# A nanobody against tRNA (uracil-5)-methyltransferase

Picture a surface of β-strands and the loops between them, where exposed tryptophan and phenylalanine rings lie among arginines, lysines and histidines. This was the patch of our target, a gammaproteobacterial tRNA (uracil-5)-methyltransferase, that a 120-residue nanobody covered with its three binding loops, the CDRs, and part of its framework.

The target sequence: MMAPFSDLVPEVFRSPVSHYRMRAEFRIWHDGDDLYHIIFDQQTKSRIRVDSFPAASELINQLMTAMIAGVRNNPVLRHKLFQIDYLTTLSNQAVVSLLYHKKLDDEWRQEAEALRDALRAQNLNVHLIGRATKTKIELDQDYIDERLPVAGKEMIYRQVENSFTQPNAAMNIQMLEWALDVTKGSKGDLLELYCGNGNFSLALARNFDRVLATEIAKAVGCCCAIQHRS

The starting nanobody: QVQLVESGGGLVQAGGSLRLSCAASGSTDDIYEMGWYRQAPGKQRELVAAILSGGNTEYGDFVKGRFTISRGNAKNTVYLQMNSLSVEDTAVYYCAAFSFLEDMVQKLYWGQGTQVTVSS

Co-folded model of the target and the binder:
């Protein structure tokens, strides 16, 4: 037995059918002179070669082809490479991480810089990172800025390699627009606990007089900004 | 070549815990991933957990936070801590290792398997 508690009708938001993932990670398999991406199919327990991945962004798919073309015949870049990670934005920028079971040295850096420059000559806006055990080499930077059009305003969020981000940018926009809609007409101050990168606080600031956002790391001297947007 | 030896399997009551271990021997310097797979009768072998040379881990969807893979003090040993076991976890558990043999060759090695039986 219970009394009615609500007759709210949930709003349904739809993701794009394909190319919706803005990040993807693939193992790299060496087969003689050949080199390609694989995924592990949990049902068949087998490695499946993938040259494209329809769920991933169009830029990720372009990069999958271009990276293999640049690495397969490069003895320095392919040596002990076992994984490539892709992070992309709606603004067609990318951070691509190459993961190795070897130490990375100046020869690797020189070849990686040549690869980066060749990719940029193909109009692929990439930043390359090399990773090995306890080692990270950034050729330029380890972040890209995601630009989300939220309710007629562009919100800019920094996405750092190897940290959590919402992988479906279209759904992130819809979540933020829903939150803006349901807080319309609010006044006073907003407090957000456990704000992460400030995703909701930055977007919602337009609906409140002042915003305070906190994160657990702030108690030890971290990170979330207090912003006044009205 | 790489040889993998599993231990720690056995019979356990539902809700109980087991810790599996796998020791790798032989040419182990080029192992870049170790992990655990399982196969129940009549089913396909499936990923349980894997750990890469950089420390990143992966888990099968059915694990749901109950299992933890870790590396021992020696890099050639991995452990699988299995908590909150249920009858559906009954299977032969295999250790696996992925290794580079040469720049252009990779190989997957399997252990002999260790039986885990969960009784209700």
């Amino acid at each position: 037995m219970m009394a009615p508690f609500s007759d709210l009708v949930p709003e349904v938001f739809r993701s794009p059918v394909s190319h919706y993932r803005m990040r993807a990670e693939f193992r790299i398999w060496h087969d003689g002179d050949d080199l390609y991406h694989i995924i592990f199919d949990q049902q068949t327990k087998s490695r499946i070669r993938v040259d494209s991945f329809p769920a991933a962004s169009e830029l990720i798919n372009q990069l999958m082809t271009a990276m293999i073309a640049g690495v397969r015949n490069n003895p320095v870049l392919r040596h002990k490479l076992f994984q490539i990670d892709y992070l992309t934005t709606l603004s067609n920028q990318a951070v691509v991480s190459l993961l190795y079971h070897k130490k990375l040295d100046d020869e690797w850096r020189q070849e990686a810089e040549a690869l980066r420059d060749a990719l940029r000559a193909q109009n692929l806006n990439v930043h390359l990172i090399g990773r090995a055990t306890k080692t990270k080499i950034e050729l330029d930077q380890d972040y890209i800025d995601e630009r989300l059009p939220v309710a007629g305003k562009e919100m800019i969020y920094r996405q750092v390699e190897n940290s959590f981000t919402q992988p479906n940018a279209a759904m992130n926009i819809q979540m933020l627009e829903w939150a803006l809609d349901v807080t319309k007409g609010s006044k006073g101050d907003l407090l957000e606990l456990y704000c992460g990168n400030g995703n909701f606080s930055l977007a919602l600031a337009r609906n409140f007089d002042r915003v305070l956002a906190t994160e657990i790391a702030k108690a030890v001297g971290c990170c979330c900004a207090i912003q006044h947007r009205s | 070549q790489v040889q993998l030896v599993e231990s720690g399997g056995g019979l356990v009551q539902a809700g109980g815990s087991l810790r599996l271990s796998c020791a790798a021997s032989g040419s182990t310097d080029d192992i870049y991933e170790m992990g655990w797979y399982r196969q129940a009768p009549g089913k396909q072998r499936e990923l349980v957990a894997a750990i890469l040379s950089g420390g990143n881990t992966e888990y099968g969807d059915f694990v749901k936070g109950r299992f933890t893979i870790s590396r021992g003090n020696a890099k050639n040993t991995v452990y699988l801590q299995m908590n909150s076991l249920s009858v559906e976890d009954t299977a032969v558990y295999y250790c696996a290792a992925f290794s580079f043999l040469e720049d252009m060759v990779q190989k997957l090695y399997w252990g002999q398997g260790t039986q885990v039986t969960v009784s209700s």

All structures and binding effects here were computed, and would need experiments to confirm them. Each variant was made from, and compared with, the best design so far, which we will call the reference. Substitutions always belong to the binder, numbered sequentially rather than by an antibody scheme.

## CDR3 and its neighbours

We began with Ser53→Gly/Leu108→Asn. In CDR2, Ser53 had brushed the target's Phe82, His101 and Thr133, while Leu108 in CDR3 had grazed its Arg47. Relative to the starting design, the pair greatly weakened the predicted association. No reliable bound structure emerged, and such light contacts did not explain so large a loss.

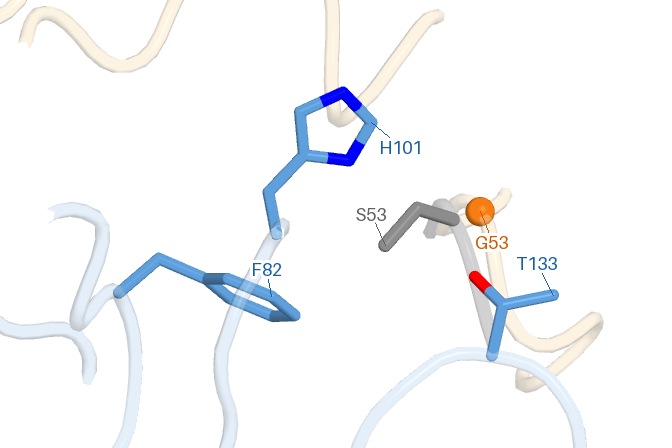
Ser53→Gly is overlaid on the reference pose near target Phe82, His101 and Thr133, with old side chains gray, new ones orange and target residues blue in all close-ups. Here and below, any dashes link polar atoms that lie close in one sampled model; the discussion ignores those that don't recur across predictions.

Phe100→Leu/Met104→Gly trimmed two CDR3 side chains. Phe100 had rested against the target's His30, Lys80 and Phe82, and Met104 against its Gly32 and Arg78. This variant was predicted to perform worse than the reference. Its position on the target was uncertain, though lost nonpolar packing was a plausible cause.

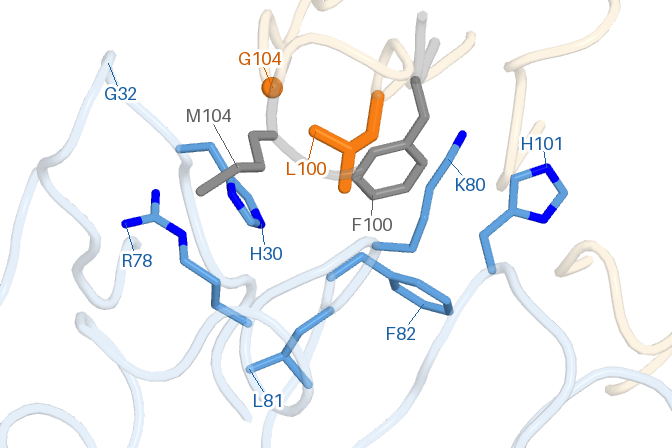
Phe100→Leu/Met104→Gly is shown with target residues including His30, Gly32, Arg78, Lys80 and Phe82.

Next door, Val105→Asn replaced a side chain that had only skimmed the target's His30. Carrying it, the binder formed a far stronger modelled interaction, and this variant became the reference. Asn105 hydrogen-bonded to the backbone of target Gly32, while the binder's Met104 shifted from target Arg78 to His79 and Lys80. A polar side chain probably suited this spot better than valine, whose side chain cannot form hydrogen bonds.

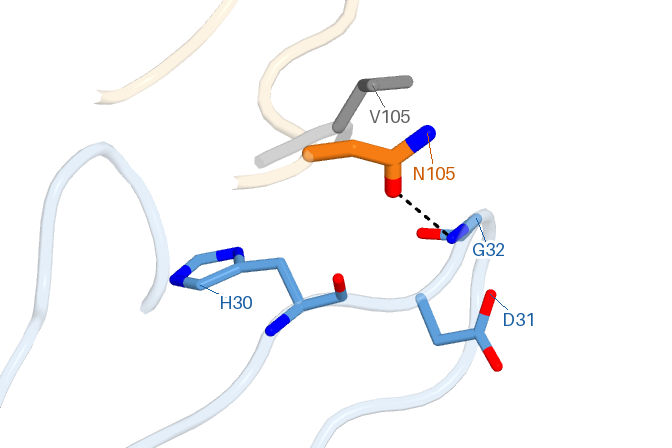
Val105→Asn is shown beside target His30, Asp31 and Gly32.

Now consider Glu58→Trp/Phe98→Lys/Gln106→Leu. Glu58 in CDR2 had formed a salt bridge with the target's Arg27. In CDR3, Phe98 and Gln106 had both leaned on target Trp29, and the glutamine had hydrogen-bonded to the target's backbone at Ile28 and His30. By the model's account, the trio likely diminished binding severely. It yielded no trustworthy pose. Each substitution removed something apparently useful, whether a charge, a ring or an amide, so none could be blamed alone.

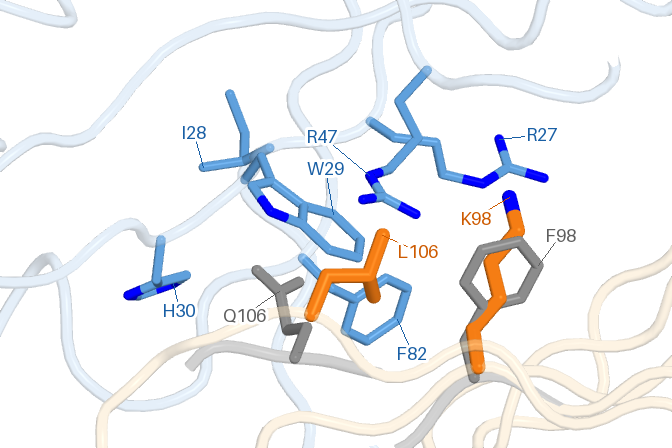
Gln106→Leu/Phe98→Lys is overlaid on the reference pose near target Arg27, Ile28, Trp29, His30 and Arg47.

## Around the target's Phe82

Tyr32→Ser/Ser53→Asn involved CDR1 and CDR2. Tyr32 had lain against the target's Phe82 and His101. Ser53, in this reference, had touched the same phenylalanine and hydrogen-bonded to target His101 and Thr133. The predicted effect on the binder's hold? Much looser. The complex could not be modelled with confidence; serine was perhaps too small to replace the ring, and asparagine may have fitted poorly beside it.

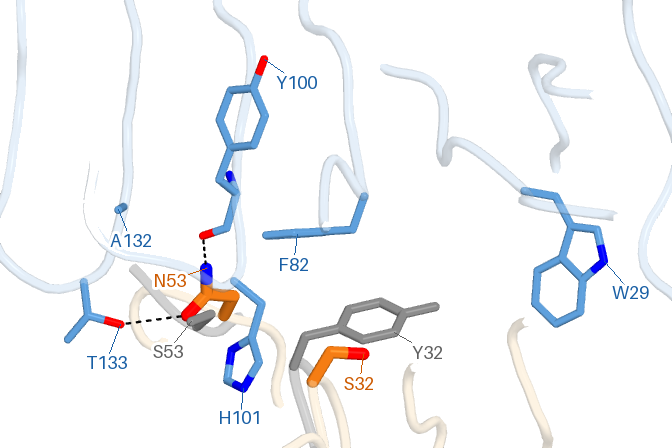
Tyr32→Ser/Ser53→Asn is shown with target Trp29, Phe82, His101 and Thr133.

Ser53→Val/Gly54→Leu changed that same serine, along with a glycine that had scarcely reached the target's Ala132 and Thr133. For this variant the interface was computed to bind better, and both substitutions were carried forward. Val53 gave up the serine's hydrogen bonds and packed against target Phe82 and His101, while Leu54 spread across target Phe82, Leu99, Arg131 and Ala132. The added nonpolar contact probably outweighed the lost bonds, although neither substitution was tested alone.

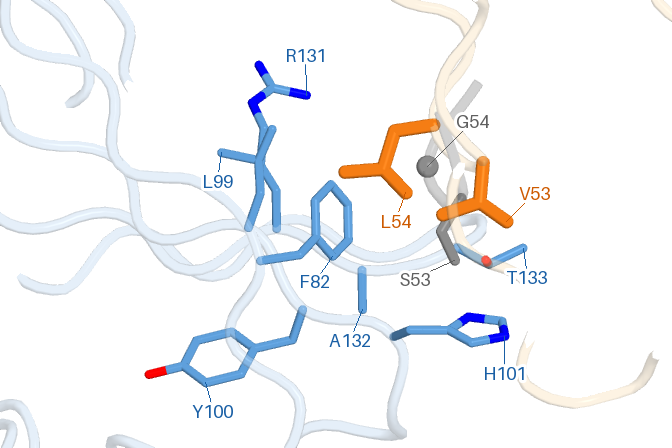
Ser53→Val/Gly54→Leu is shown among target Phe82, Leu99, His101, Arg131, Ala132 and Thr133.

Back in CDR3 came Phe100→Leu/Met104→Gly/Asn105→Asp. Here Phe100 had contacted the target's His30, Lys80, Phe82 and His101, Met104 its His79, and Asn105 the backbone of its Gly32. Relative to the reference, the combination strengthened the predicted association, making it our new reference.

Leu100 still packed against target His30, Lys80 and Phe82, and added a backbone hydrogen bond to that lysine. The binder's Glu102 gained a hydrogen bond to target His79. Meanwhile Gly104 only grazed target His30, Asp105 had no lasting contact, and the binder's Gln106 lost its bond to target Ile28. The loop may have settled differently. Notice that two of these substitutions had fared worse earlier: Asp105, the altered CDR2, or both may have made the difference.

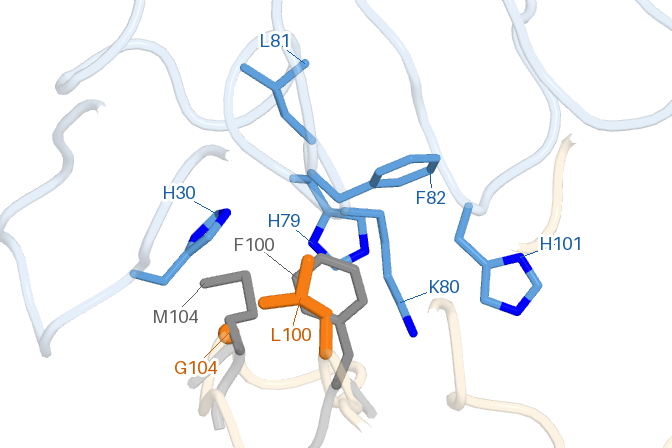
Phe100→Leu/Met104→Gly is shown with target His30, His79, Lys80, Phe82 and His101.

## Along the target's Lys80 and His101 loops

In Ile31→Ala/Tyr32→Arg/Tyr59→Ile, the old residues had played different parts. Ile31 had made a backbone hydrogen bond to target His101, Tyr32 had covered target Phe82 and His101, and Tyr59 in CDR2 had brushed target Gln42. In the predictions this variant performed far worse than the reference. No dependable pose was found, but an arginine was plausibly unwelcome on such a positive surface.

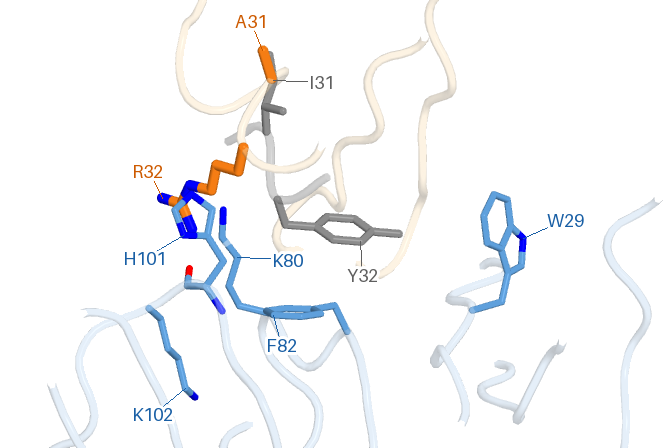
Ile31→Ala/Tyr32→Arg is overlaid on the reference pose near target Trp29, Lys80, Phe82 and His101.

Asp30→Tyr/Tyr32→Phe/Gln106→Ile kept a ring at position 32, facing target Phe82 and His101. Asp30 had paired with the target's Lys80, and Gln106 had packed against its Trp29 and His30, bonding to the histidine's backbone. Carrying these, the binder was expected to interact far more weakly. Its placement was unresolved. Losing the salt bridge, the amide or the tyrosine hydroxyl could each have mattered.

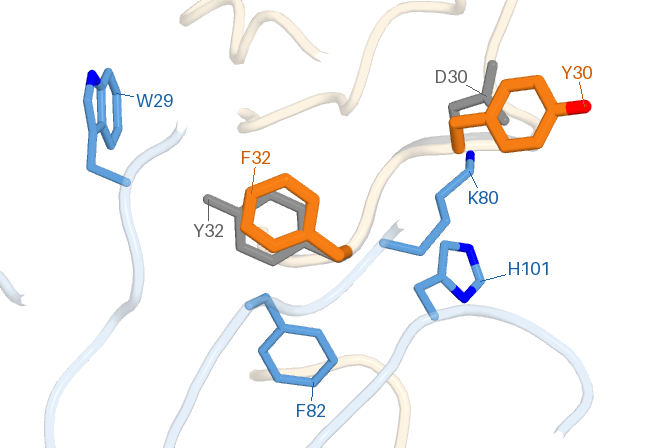
Asp30→Tyr/Tyr32→Phe is overlaid on the reference pose near target Trp29, Lys80, Phe82 and His101.

Leu101→Gln altered a CDR3 residue in glancing contact with the target's His79 and Lys80. From what the model said, it likely had little or no effect on binding, and the reference kept its leucine. Glutamine touched the same residues just as lightly, suggesting that this side chain contributed little.

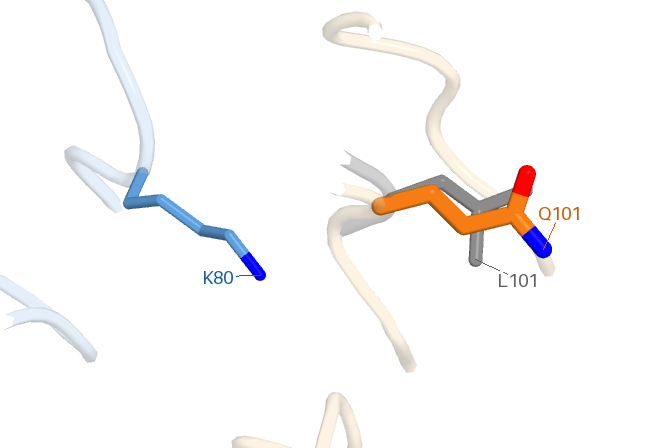
Leu101→Gln is shown beside target Lys80.

## From the target's Arg27 across to His101

Take Leu52→Asn/Glu102→Ala/Gln106→Val. Leu52 in CDR2 had pressed against the target's Arg27 and Phe82, Glu102 had hydrogen-bonded to its His79, and Gln106 to the backbone of its His30. The binder's computed hold became much looser. Asn52 kept contact only with the phenylalanine, Ala102 had no steady partner, and Val106 packed against target Trp29 and His30 without the hydrogen bond. Framework contacts also shifted, with the binder's Glu46 losing a salt bridge to target Lys45. The remaining packing apparently could not offset these losses.

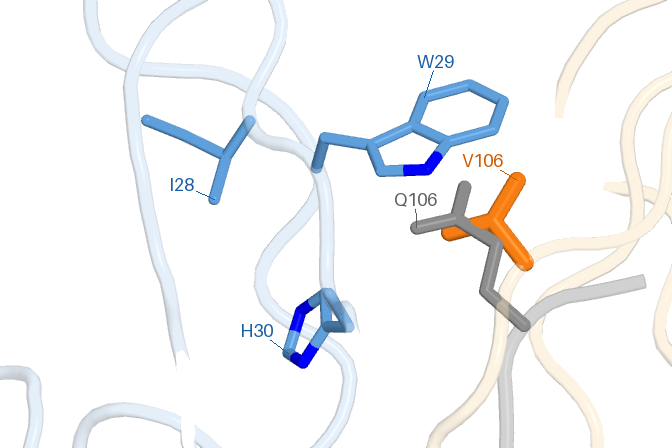
Gln106→Val is shown with target Ile28, Trp29 and His30.

Tyr32→Val changed only the residue lying on target Phe82 and His101. This interface was predicted to bind far worse. Valine still touched both partners, but the backbone bond from binder Ile31 to target His101 disappeared, as did the salt bridge from binder Glu46 to target Lys45. Some new packing elsewhere did not compensate. Tyrosine thus seemed to help seat the binder in a way a small hydrophobic group could not.

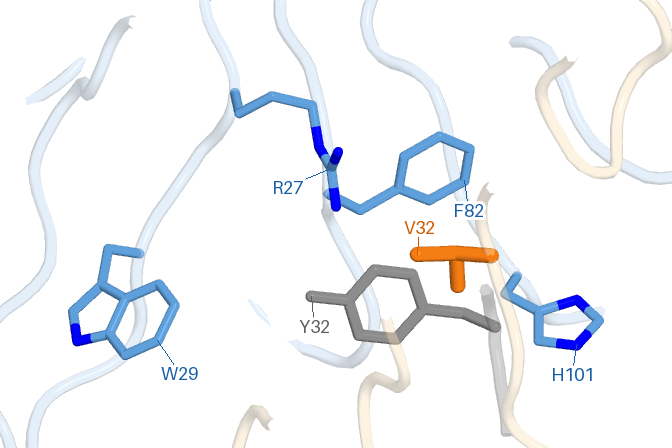
Tyr32→Val is shown with target Arg27, Trp29, Phe82 and His101.

Tyr32→Met/Asn56→Ser put a flexible chain in place of that ring and shortened a CDR2 residue that had skimmed the target's Gln83 and Leu99. Relative to the reference, the pair sharply weakened the modelled association. No convincing complex resulted. Given the valine result, the missing tyrosine was the likelier cause, though it was not isolated here.

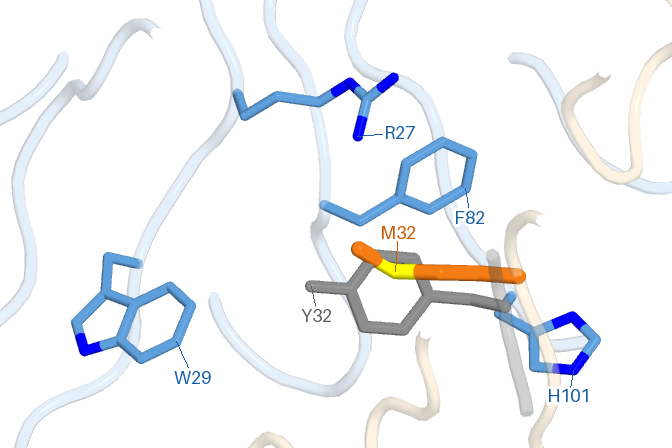
Tyr32→Met is shown with target Arg27, Trp29, Phe82 and His101.

Leu52→Tyr/Gly104→Thr enlarged two residues: the leucine against target Arg27 and Phe82, and the glycine just within reach of target His30. The variant was computed to perform far worse than the reference. Without a reliable pose, we could only suspect that tyrosine crowded its site or that threonine restricted the shape of CDR3.

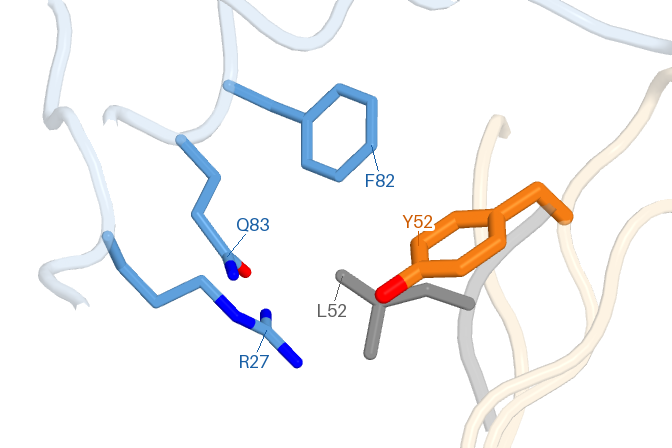
Leu52→Tyr is shown near target Arg27, Phe82 and Gln83.

## The CDR1 edge

Asp30→Pro/Tyr32→Val/Leu108→Ile replaced the charge partner of target Lys80, the ring on target Phe82 and His101, and a faint CDR3 contact with target Arg47. With these substitutions, the predicted interaction was far weaker than that of the reference. The binding geometry was unclear. Valine at position 32 had been costly by itself, so the other two could not be judged.

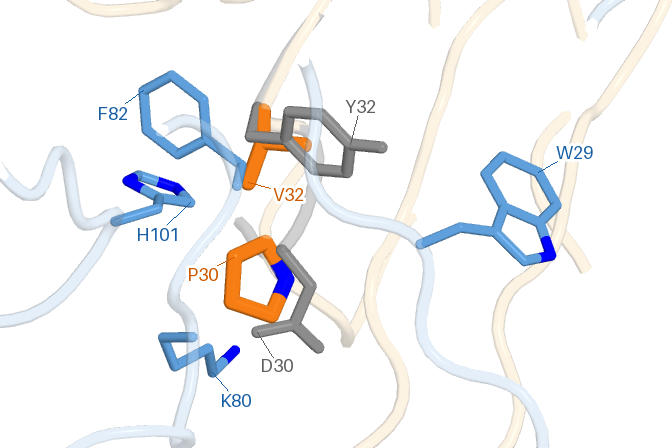
Asp30→Pro/Tyr32→Val is overlaid on the reference pose near target Trp29, Lys80, Phe82 and His101.

Tyr32→Arg then came alone, again replacing the ring against target Phe82 and His101. According to the model, it likely diminished binding greatly. Arg32 still touched the phenylalanine but left the histidine, and its charge sat close to the target's Arg27. The binder's Asp29 and Ile31 both lost their backbone bonds to target His101. Repulsion probably added to the cost of removing the tyrosine.

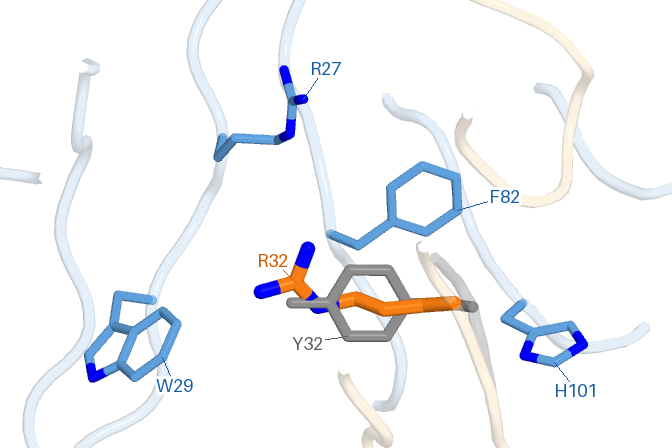
Tyr32→Arg is shown with target Arg27, Trp29, Phe82 and His101.

Asp29→Leu changed a residue whose backbone had hydrogen-bonded to target His101. The expected effect on the binder's hold? Far looser. No pose could be trusted, and the contacts did not explain the result, since leucine has the same backbone groups. Perhaps aspartate helped shape the loop or complemented the target's positive charge.

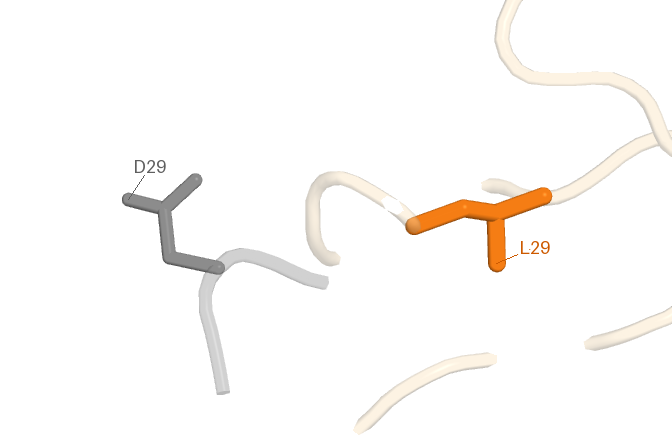
Asp29→Leu is overlaid on the reference pose, with no target residue near enough to draw.

## The whole interface

The best design carried Ser53→Val/Gly54→Leu/Phe100→Leu/Met104→Gly/Val105→Asp. It was predicted to bind far better than the start, with a confidently modelled interface.

Its sequence: QVQLVESGGGLVQAGGSLRLSCAASGSTDDIYEMGWYRQAPGKQRELVAAILVLGNTEYGDFVKGRFTISRGNAKNTVYLQMNSLSVEDTAVYYCAAFSLLEDGDQKLYWGQGTQVTVSS

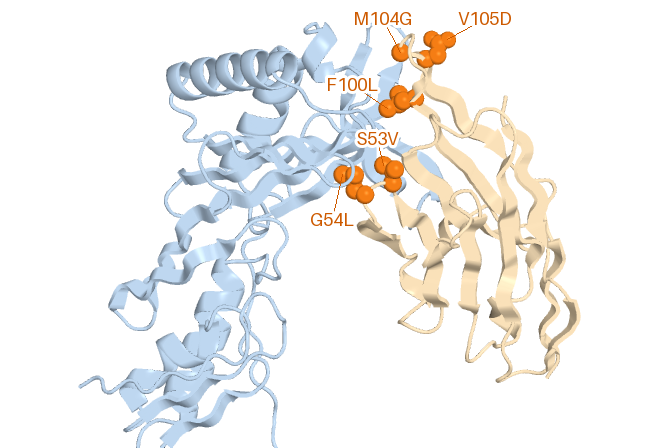
The final complex is shown with the target pale blue, the binder pale orange and side chains that differ from the start as orange spheres.

So what did this target want? The predictions favored hydrophobic cover around its Phe82, supplied by the binder's Tyr32, Leu52, Val53, Leu54 and Leu100. They also favored keeping Asp29 in CDR1, whose backbone bonded to target His101. Around this centre, the best model paired acids with bases: binder Asp30 with target Lys80, Glu33 and Glu58 with target Arg27, and Glu46 with target Lys45, though none of these pairs was tested alone.

In CDR3, the predictions favored a polar residue at 105, and designs that kept Phe98 against target Trp29 and the Gln106 amide on the backbone of target His30. Leu100 and Gly104 were favored only in the company of other substitutions, while binder position 101 accepted leucine or glutamine.

Above all, the predictions argued against replacing Tyr32, whether with a small side chain or a positive one near target Arg27, and against leucine at 29. With less certainty, they discouraged removing the binder's salt bridges, exchanging Gln106 for a hydrophobic residue, or making Leu52 polar or bulkier.